Nanobody mutations at the interface with MtaR

The target was MtaR, a bacterial LysR-family regulator of methionine biosynthesis and transport; the sequence used may cover just one domain. The site was a mostly helical surface with an adjoining strand and loop.

Target sequence: MTLQQLKYAIEVANRGSMNEAAKRLFISQPSLSNAMKDLEEELRITIFERTNKGISLSKEGAEFLAYARQVVEQAELLEARYLNAKPSPQHFSVSTQTMRSR

Starting nanobody (VHH): QVQLVEYGGGSVQAGGYLRLSCVASGSTSGIFEMGWYRQAPGKERELVASIVFERFTSYADSVKGRFTISRDNAKNTVYLQMNSLKPEDTAVYYCAALTATPGPREYWGQGTQVTVSS

All structures and binding effects described here were computed, not measured. Residues are numbered sequentially along each chain, not by an antibody scheme, and every mutation was made in the nanobody.

1. The first mutant carried F56N in CDR2, where the phenylalanine lay against target A13, S56 and L57. It was expected to be a weaker binder than the start, which remained the running best. No reliable pose emerged, probably because a small, polar asparagine could not cover the surface that the ring had occupied.

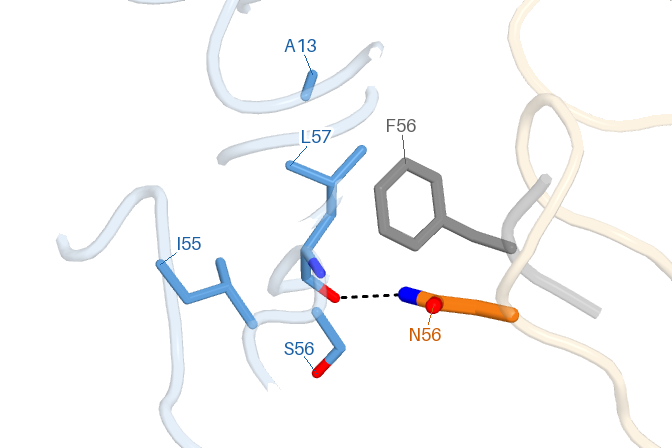
F56N beside target A13, S56 and L57, with the old side chain in gray, the new one in orange and target residues in blue. The close-ups each come from a single predicted structure, whose polar contacts are dashed; a bond that most other predictions lack is treated as absent in the text.

2. F56Y/T101S changed the same phenylalanine along with a CDR3 threonine that rested on target Y67 and Q70. Predicted to be a stronger binder, this mutant became the running best. Y56 kept the ring's packing and added a hydrogen bond to the backbone of target A13, while S101 traded packing for a hydrogen bond to target Q70. The pose shifted, and binder R55 bonded to the backbone of target R15. The new polar contacts may have helped, but neither mutation was tested alone.

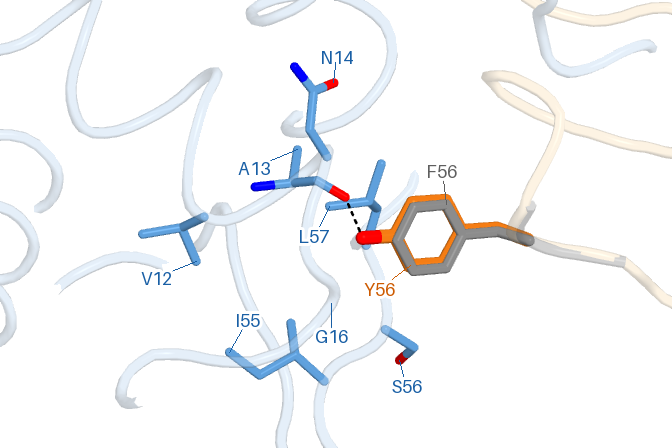
F56Y near target A13, S56 and L57, with the old binder laid onto the new pose.

3. F32Y added a hydroxyl to a CDR1 ring that sat against target A62, E63 and A66. The result was expected to be a stronger binder, and Y32 was carried forward. The tyrosine touched the same residues, while the pose moved and binder S101 lost its hydrogen bond to target Q70. These contacts did not explain the gain.

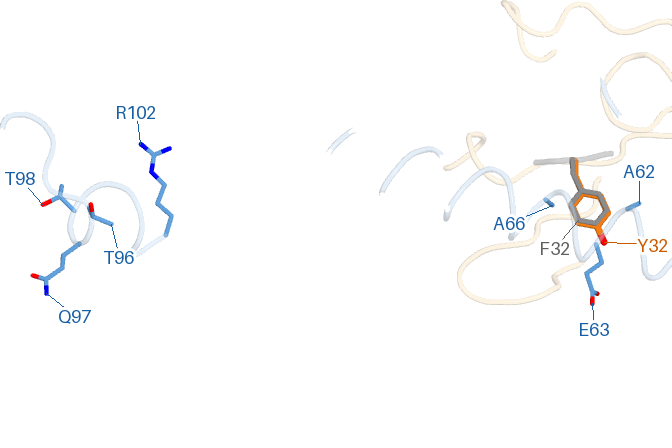
F32Y with target A62, E63 and A66.

4. A100D put an acid in CDR3, where the alanine nestled against target A66 and Y67. A much weaker binder was predicted, so A100 stayed. The mutant could not be placed with confidence. Aspartate probably fitted poorly so close to the helix, where its charge would be partly buried and near target E63.

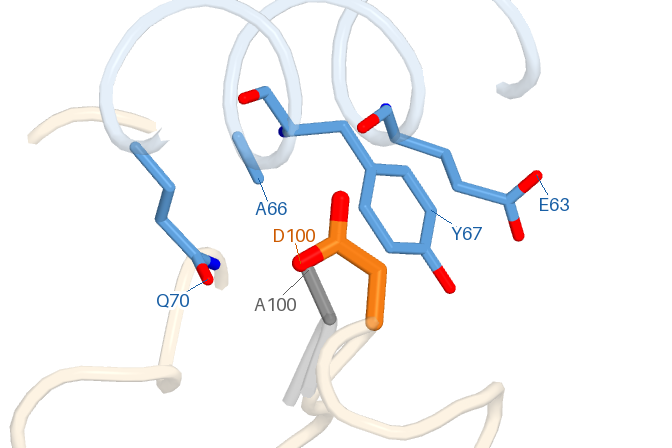
A100D laid onto the earlier pose, by target E63, A66 and Y67.

5. S29Q/G30L altered neighbouring CDR1 residues: S29 by now had no lasting target contact, and G30 only grazed target Q70. Predicted binding was about the same, and the running best was retained. Q29 brushed target Q70 and L30 settled on target A66 and Y67, but binder A100 lost its contact with A66. The new packing may simply have offset the old.

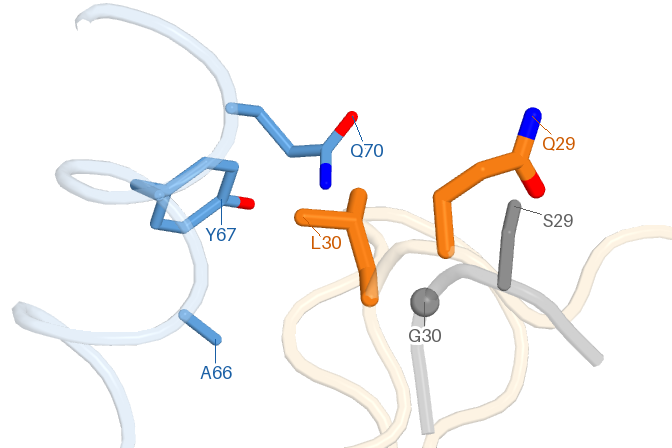
S29Q/G30L near target A66, Y67 and Q70.

6. S29Q was then made alone, again replacing a serine with no stable partner on the target. This mutant was expected to be neither stronger nor weaker, and it was not kept. The glutamine also found no lasting contact, suggesting that this side chain lay outside the working interface.

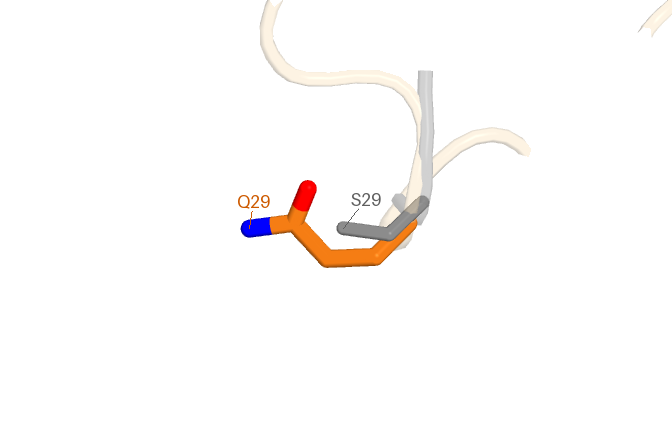
S29Q, with no target residue close enough to be drawn.

7. F53Y modified a CDR2 ring seated among target L57, A62, L65, A66 and R69. The prediction was for a weaker binder, and F53 remained. Y53 still lay against target L57, L65 and R69, but met A62 and A66 through hydrogen bonds to their backbone instead of packing. In this largely nonpolar patch, those bonds probably did not repay the cost of taking a hydroxyl out of water.

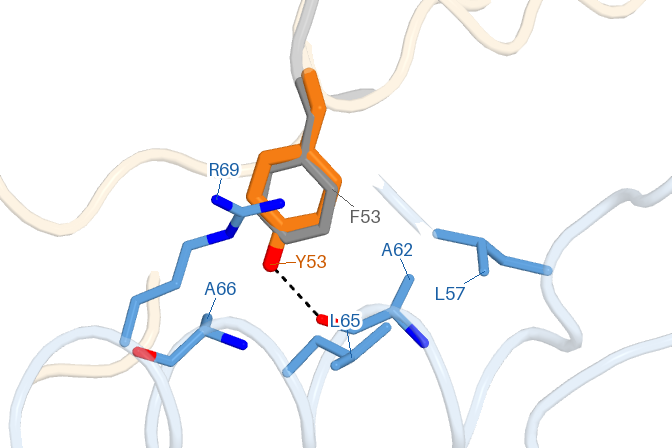
F53Y among target L57, A62, L65, A66 and R69.

8. P104T replaced a CDR3 proline that made no persistent contact with the target. Expected binding was essentially unchanged, so the proline stayed. T104 did not engage the target either. Binder S101 gained a backbone hydrogen bond to target Y67, with no evident benefit.

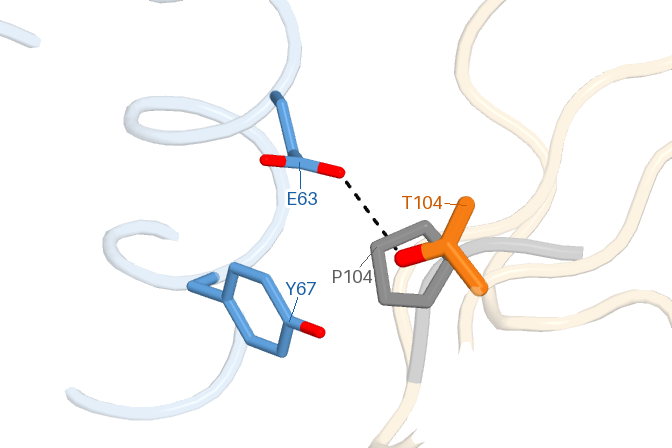
P104T with target E63 and Y67.

9. F53I exchanged the ring lying among target L57, A62, L65, A66 and R69 for a branched aliphatic side chain. It was expected to be a far weaker binder and was dropped. No dependable pose was found. Hydrophobicity alone was apparently insufficient here, since isoleucine lacks the reach and flat face of phenylalanine.

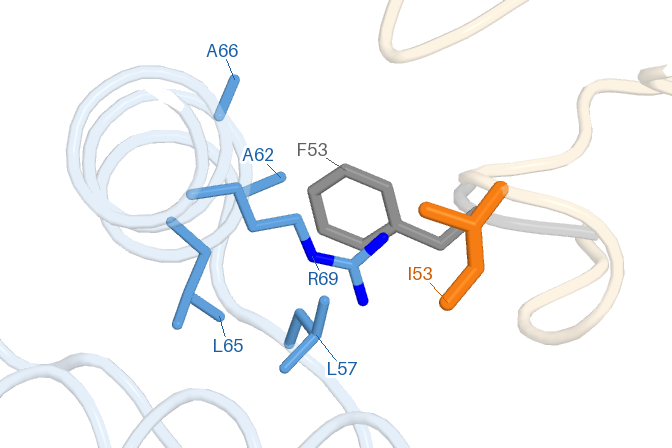
F53I laid onto the earlier pose, among target L57, A62, L65, A66 and R69.

10. R55P removed a CDR2 arginine that hydrogen-bonded to the backbone of target R15. Predicted binding was much weaker, and R55 was retained. The model gave no convincing placement. Proline cannot donate a hydrogen bond and restricts the backbone, so it may also have distorted the loop carrying binder F53 and Y56.

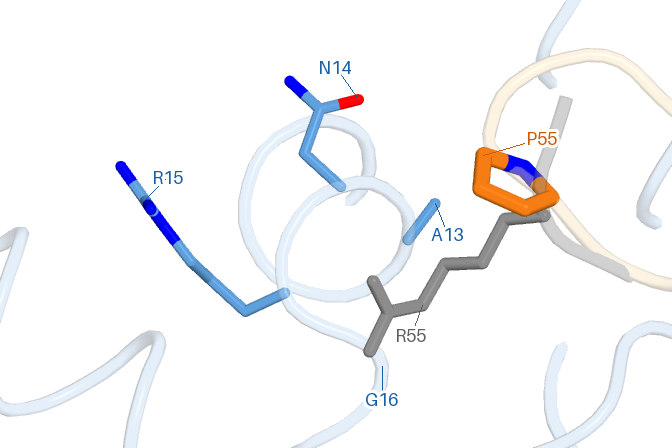
R55P laid onto the earlier pose, beside target N14, R15 and G16.

11. G30L/P104T combined changes at the glycine that skimmed target Q70 and the proline that had no regular contact. This pair was expected to give a stronger binder and entered the running best. L30 lay on target A66 and Y67, while T104 remained unengaged. Binder Y32 and A100 both left target A66, with Y32 gaining a hydrogen bond to target E63 and A100 packing against it; binder R55 also reached target G16. That rearrangement may explain the gain. It seemed to depend on the combination, as neither P104T alone nor G30L with S29Q had helped.

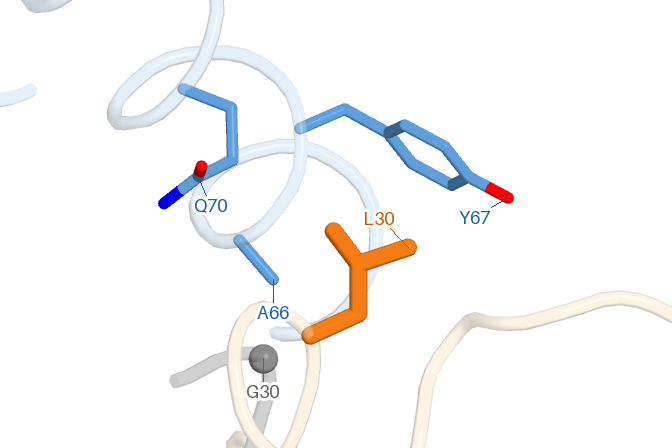
G30L beside target A66, Y67 and Q70.

12. L30Y/Y32R changed the leucine on target A66 and Y67 and the tyrosine that touched target A62 and hydrogen-bonded to E63. A far weaker binder was expected, and neither mutation was kept. There was no trustworthy pose. Tyrosine may have been too bulky at position 30, or arginine a poor substitute for the ring at 32; the effects could not be separated.

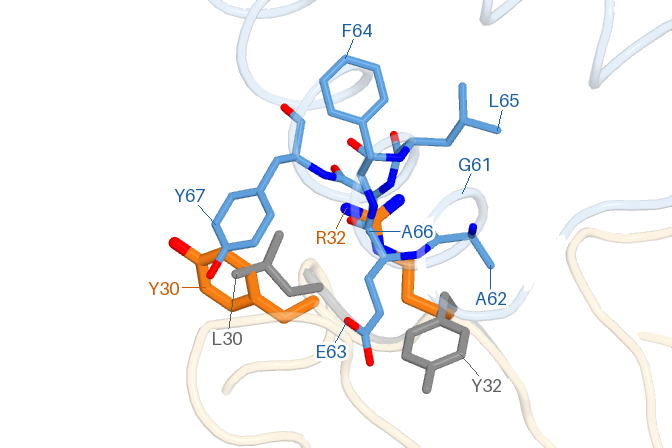
L30Y/Y32R laid onto the earlier pose, near target A62, E63, A66 and Y67.

13. Y56N/A100L involved both CDR2 and CDR3. Y56 covered target A13, S56 and L57 and bonded to the A13 backbone, while A100 sat against target E63 and Y67, with a backbone hydrogen bond to the latter. The mutant was predicted to bind much more weakly and was set aside. Its placement was uncertain. Losing the ring probably hurt, as in the first mutant, and leucine may have crowded the helix.

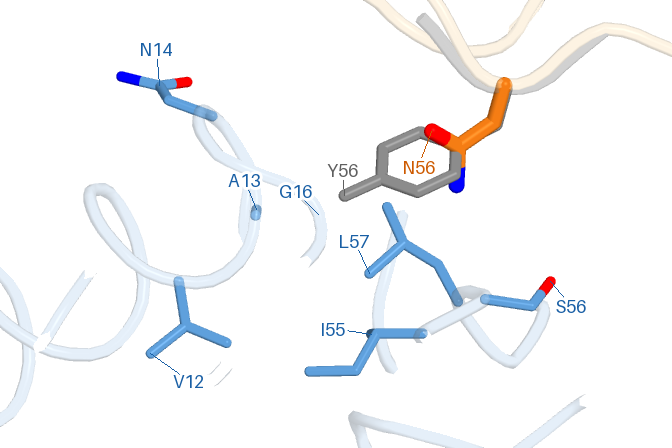
Y56N laid onto the earlier pose, by target A13, S56 and L57.

14. V52Y/F53Y placed tyrosines at a valine that lightly touched target L57 and A62 and at the phenylalanine lodged between target L57 and the helix from A62 to R69. The expected result was a far weaker binder, leaving the running best unchanged. No pose could be assigned confidently. F53Y had already been unfavorable alone, and a bulky neighbour may have added crowding.

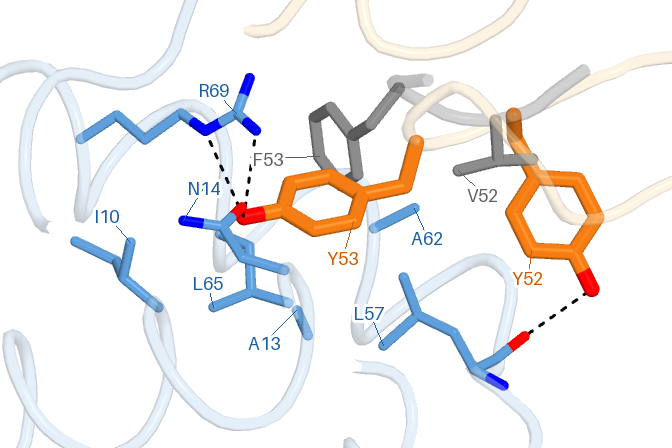
V52Y/F53Y near target L57, A62, L65 and R69.

15. R55V shortened the arginine that lay along target R15 and G16 and bonded to the R15 backbone. It was expected to be a weaker binder, so arginine stayed. V55 made only glancing contact with target N14. Valine was probably too short to follow this surface, and its side chain offered no hydrogen bond donor.

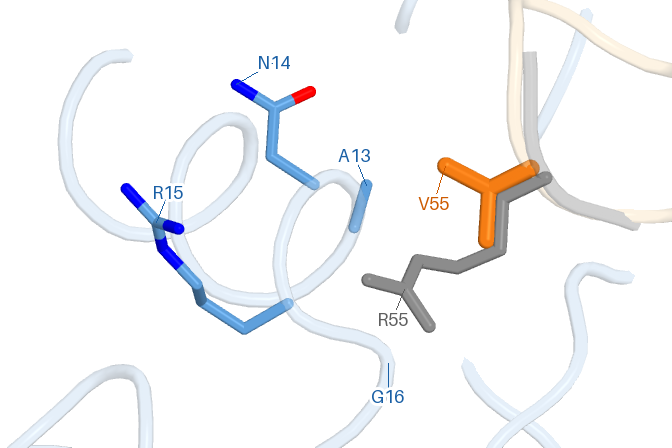
R55V beside target N14, R15 and G16.

16. Y32R/E54R replaced the tyrosine on target A62 and E63 and a CDR2 glutamate that formed a salt bridge with target R69. Binding was predicted to be far weaker, and both mutations were discarded. The mutant had no well-defined pose. E54R would have set like charges together, and Y32R had appeared in another unfavorable pair, but neither was isolated.

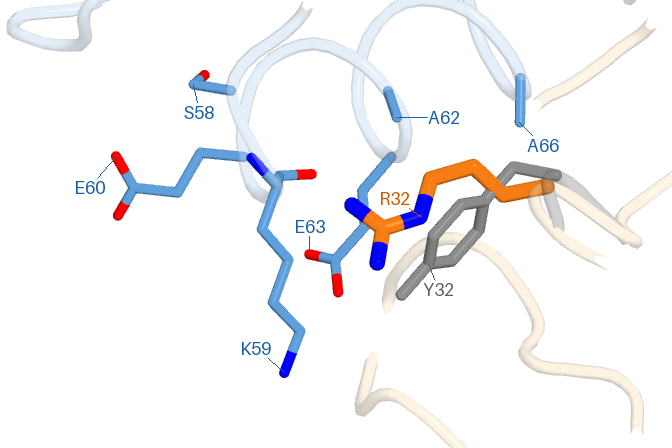
Y32R laid onto the earlier pose, near target K59, A62, E63 and A66.

17. F53Y/R105Y altered the ring among target L57, A62, L65, A66 and R69, together with a CDR3 arginine salt-bridged to target E63. This mutant was expected to be a much weaker binder and was not adopted. It yielded no reliable arrangement on the target. Losing the salt bridge may have compounded the cost of the hydroxyl at position 53, although R105Y was never tested alone.

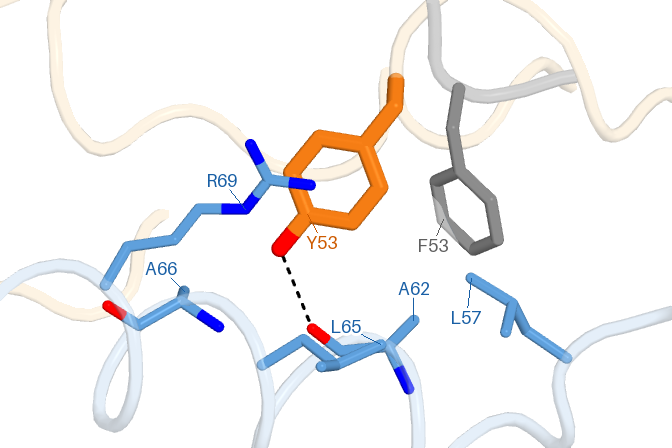
F53Y with target L57, A62, L65, A66 and R69.

The best design overall was mutant 11, which carried G30L/F32Y/F56Y/T101S/P104T relative to the start. It was expected to be a far stronger binder than the starting nanobody, and its interface was predicted with moderate confidence.

Final nanobody: QVQLVEYGGGSVQAGGYLRLSCVASGSTSLIYEMGWYRQAPGKERELVASIVFERYTSYADSVKGRFTISRDNAKNTVYLQMNSLKPEDTAVYYCAALTASPGTREYWGQGTQVTVSS

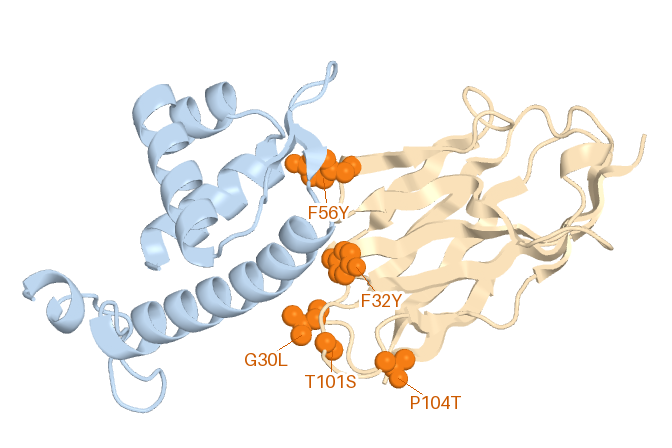
The final complex, with the target in pale blue, the binder in pale orange and side chains that differ from the start as orange spheres.

Taken together, the predictions favored aromatic packing bordered by polar contacts. In the binder's CDR2, they preferred phenylalanine at 53 for the nonpolar patch around target L57 and L65, a long hydrogen bond donor such as arginine at 55, and a ring at 56, where tyrosine could also reach the backbone of target A13. Along the target helix bearing E63, A66 and Y67, they favored tyrosine at binder position 32, a small alanine at 100, and leucine at 30 when paired with T104. Binder E54 and R105 complemented the charges of target R69 and E63, though the evidence for keeping them came only from double mutants.

The predictions argued against a hydroxyl or a branched replacement at 53, asparagine at 56, proline or valine at 55, and an acid at 100. Less certainly, they disfavored arginine at 32 and extra bulk at 30, 52 or 100 beyond that in the final design. An added hydrogen bond did not by itself make a stronger predicted binder, particularly where it replaced nonpolar packing.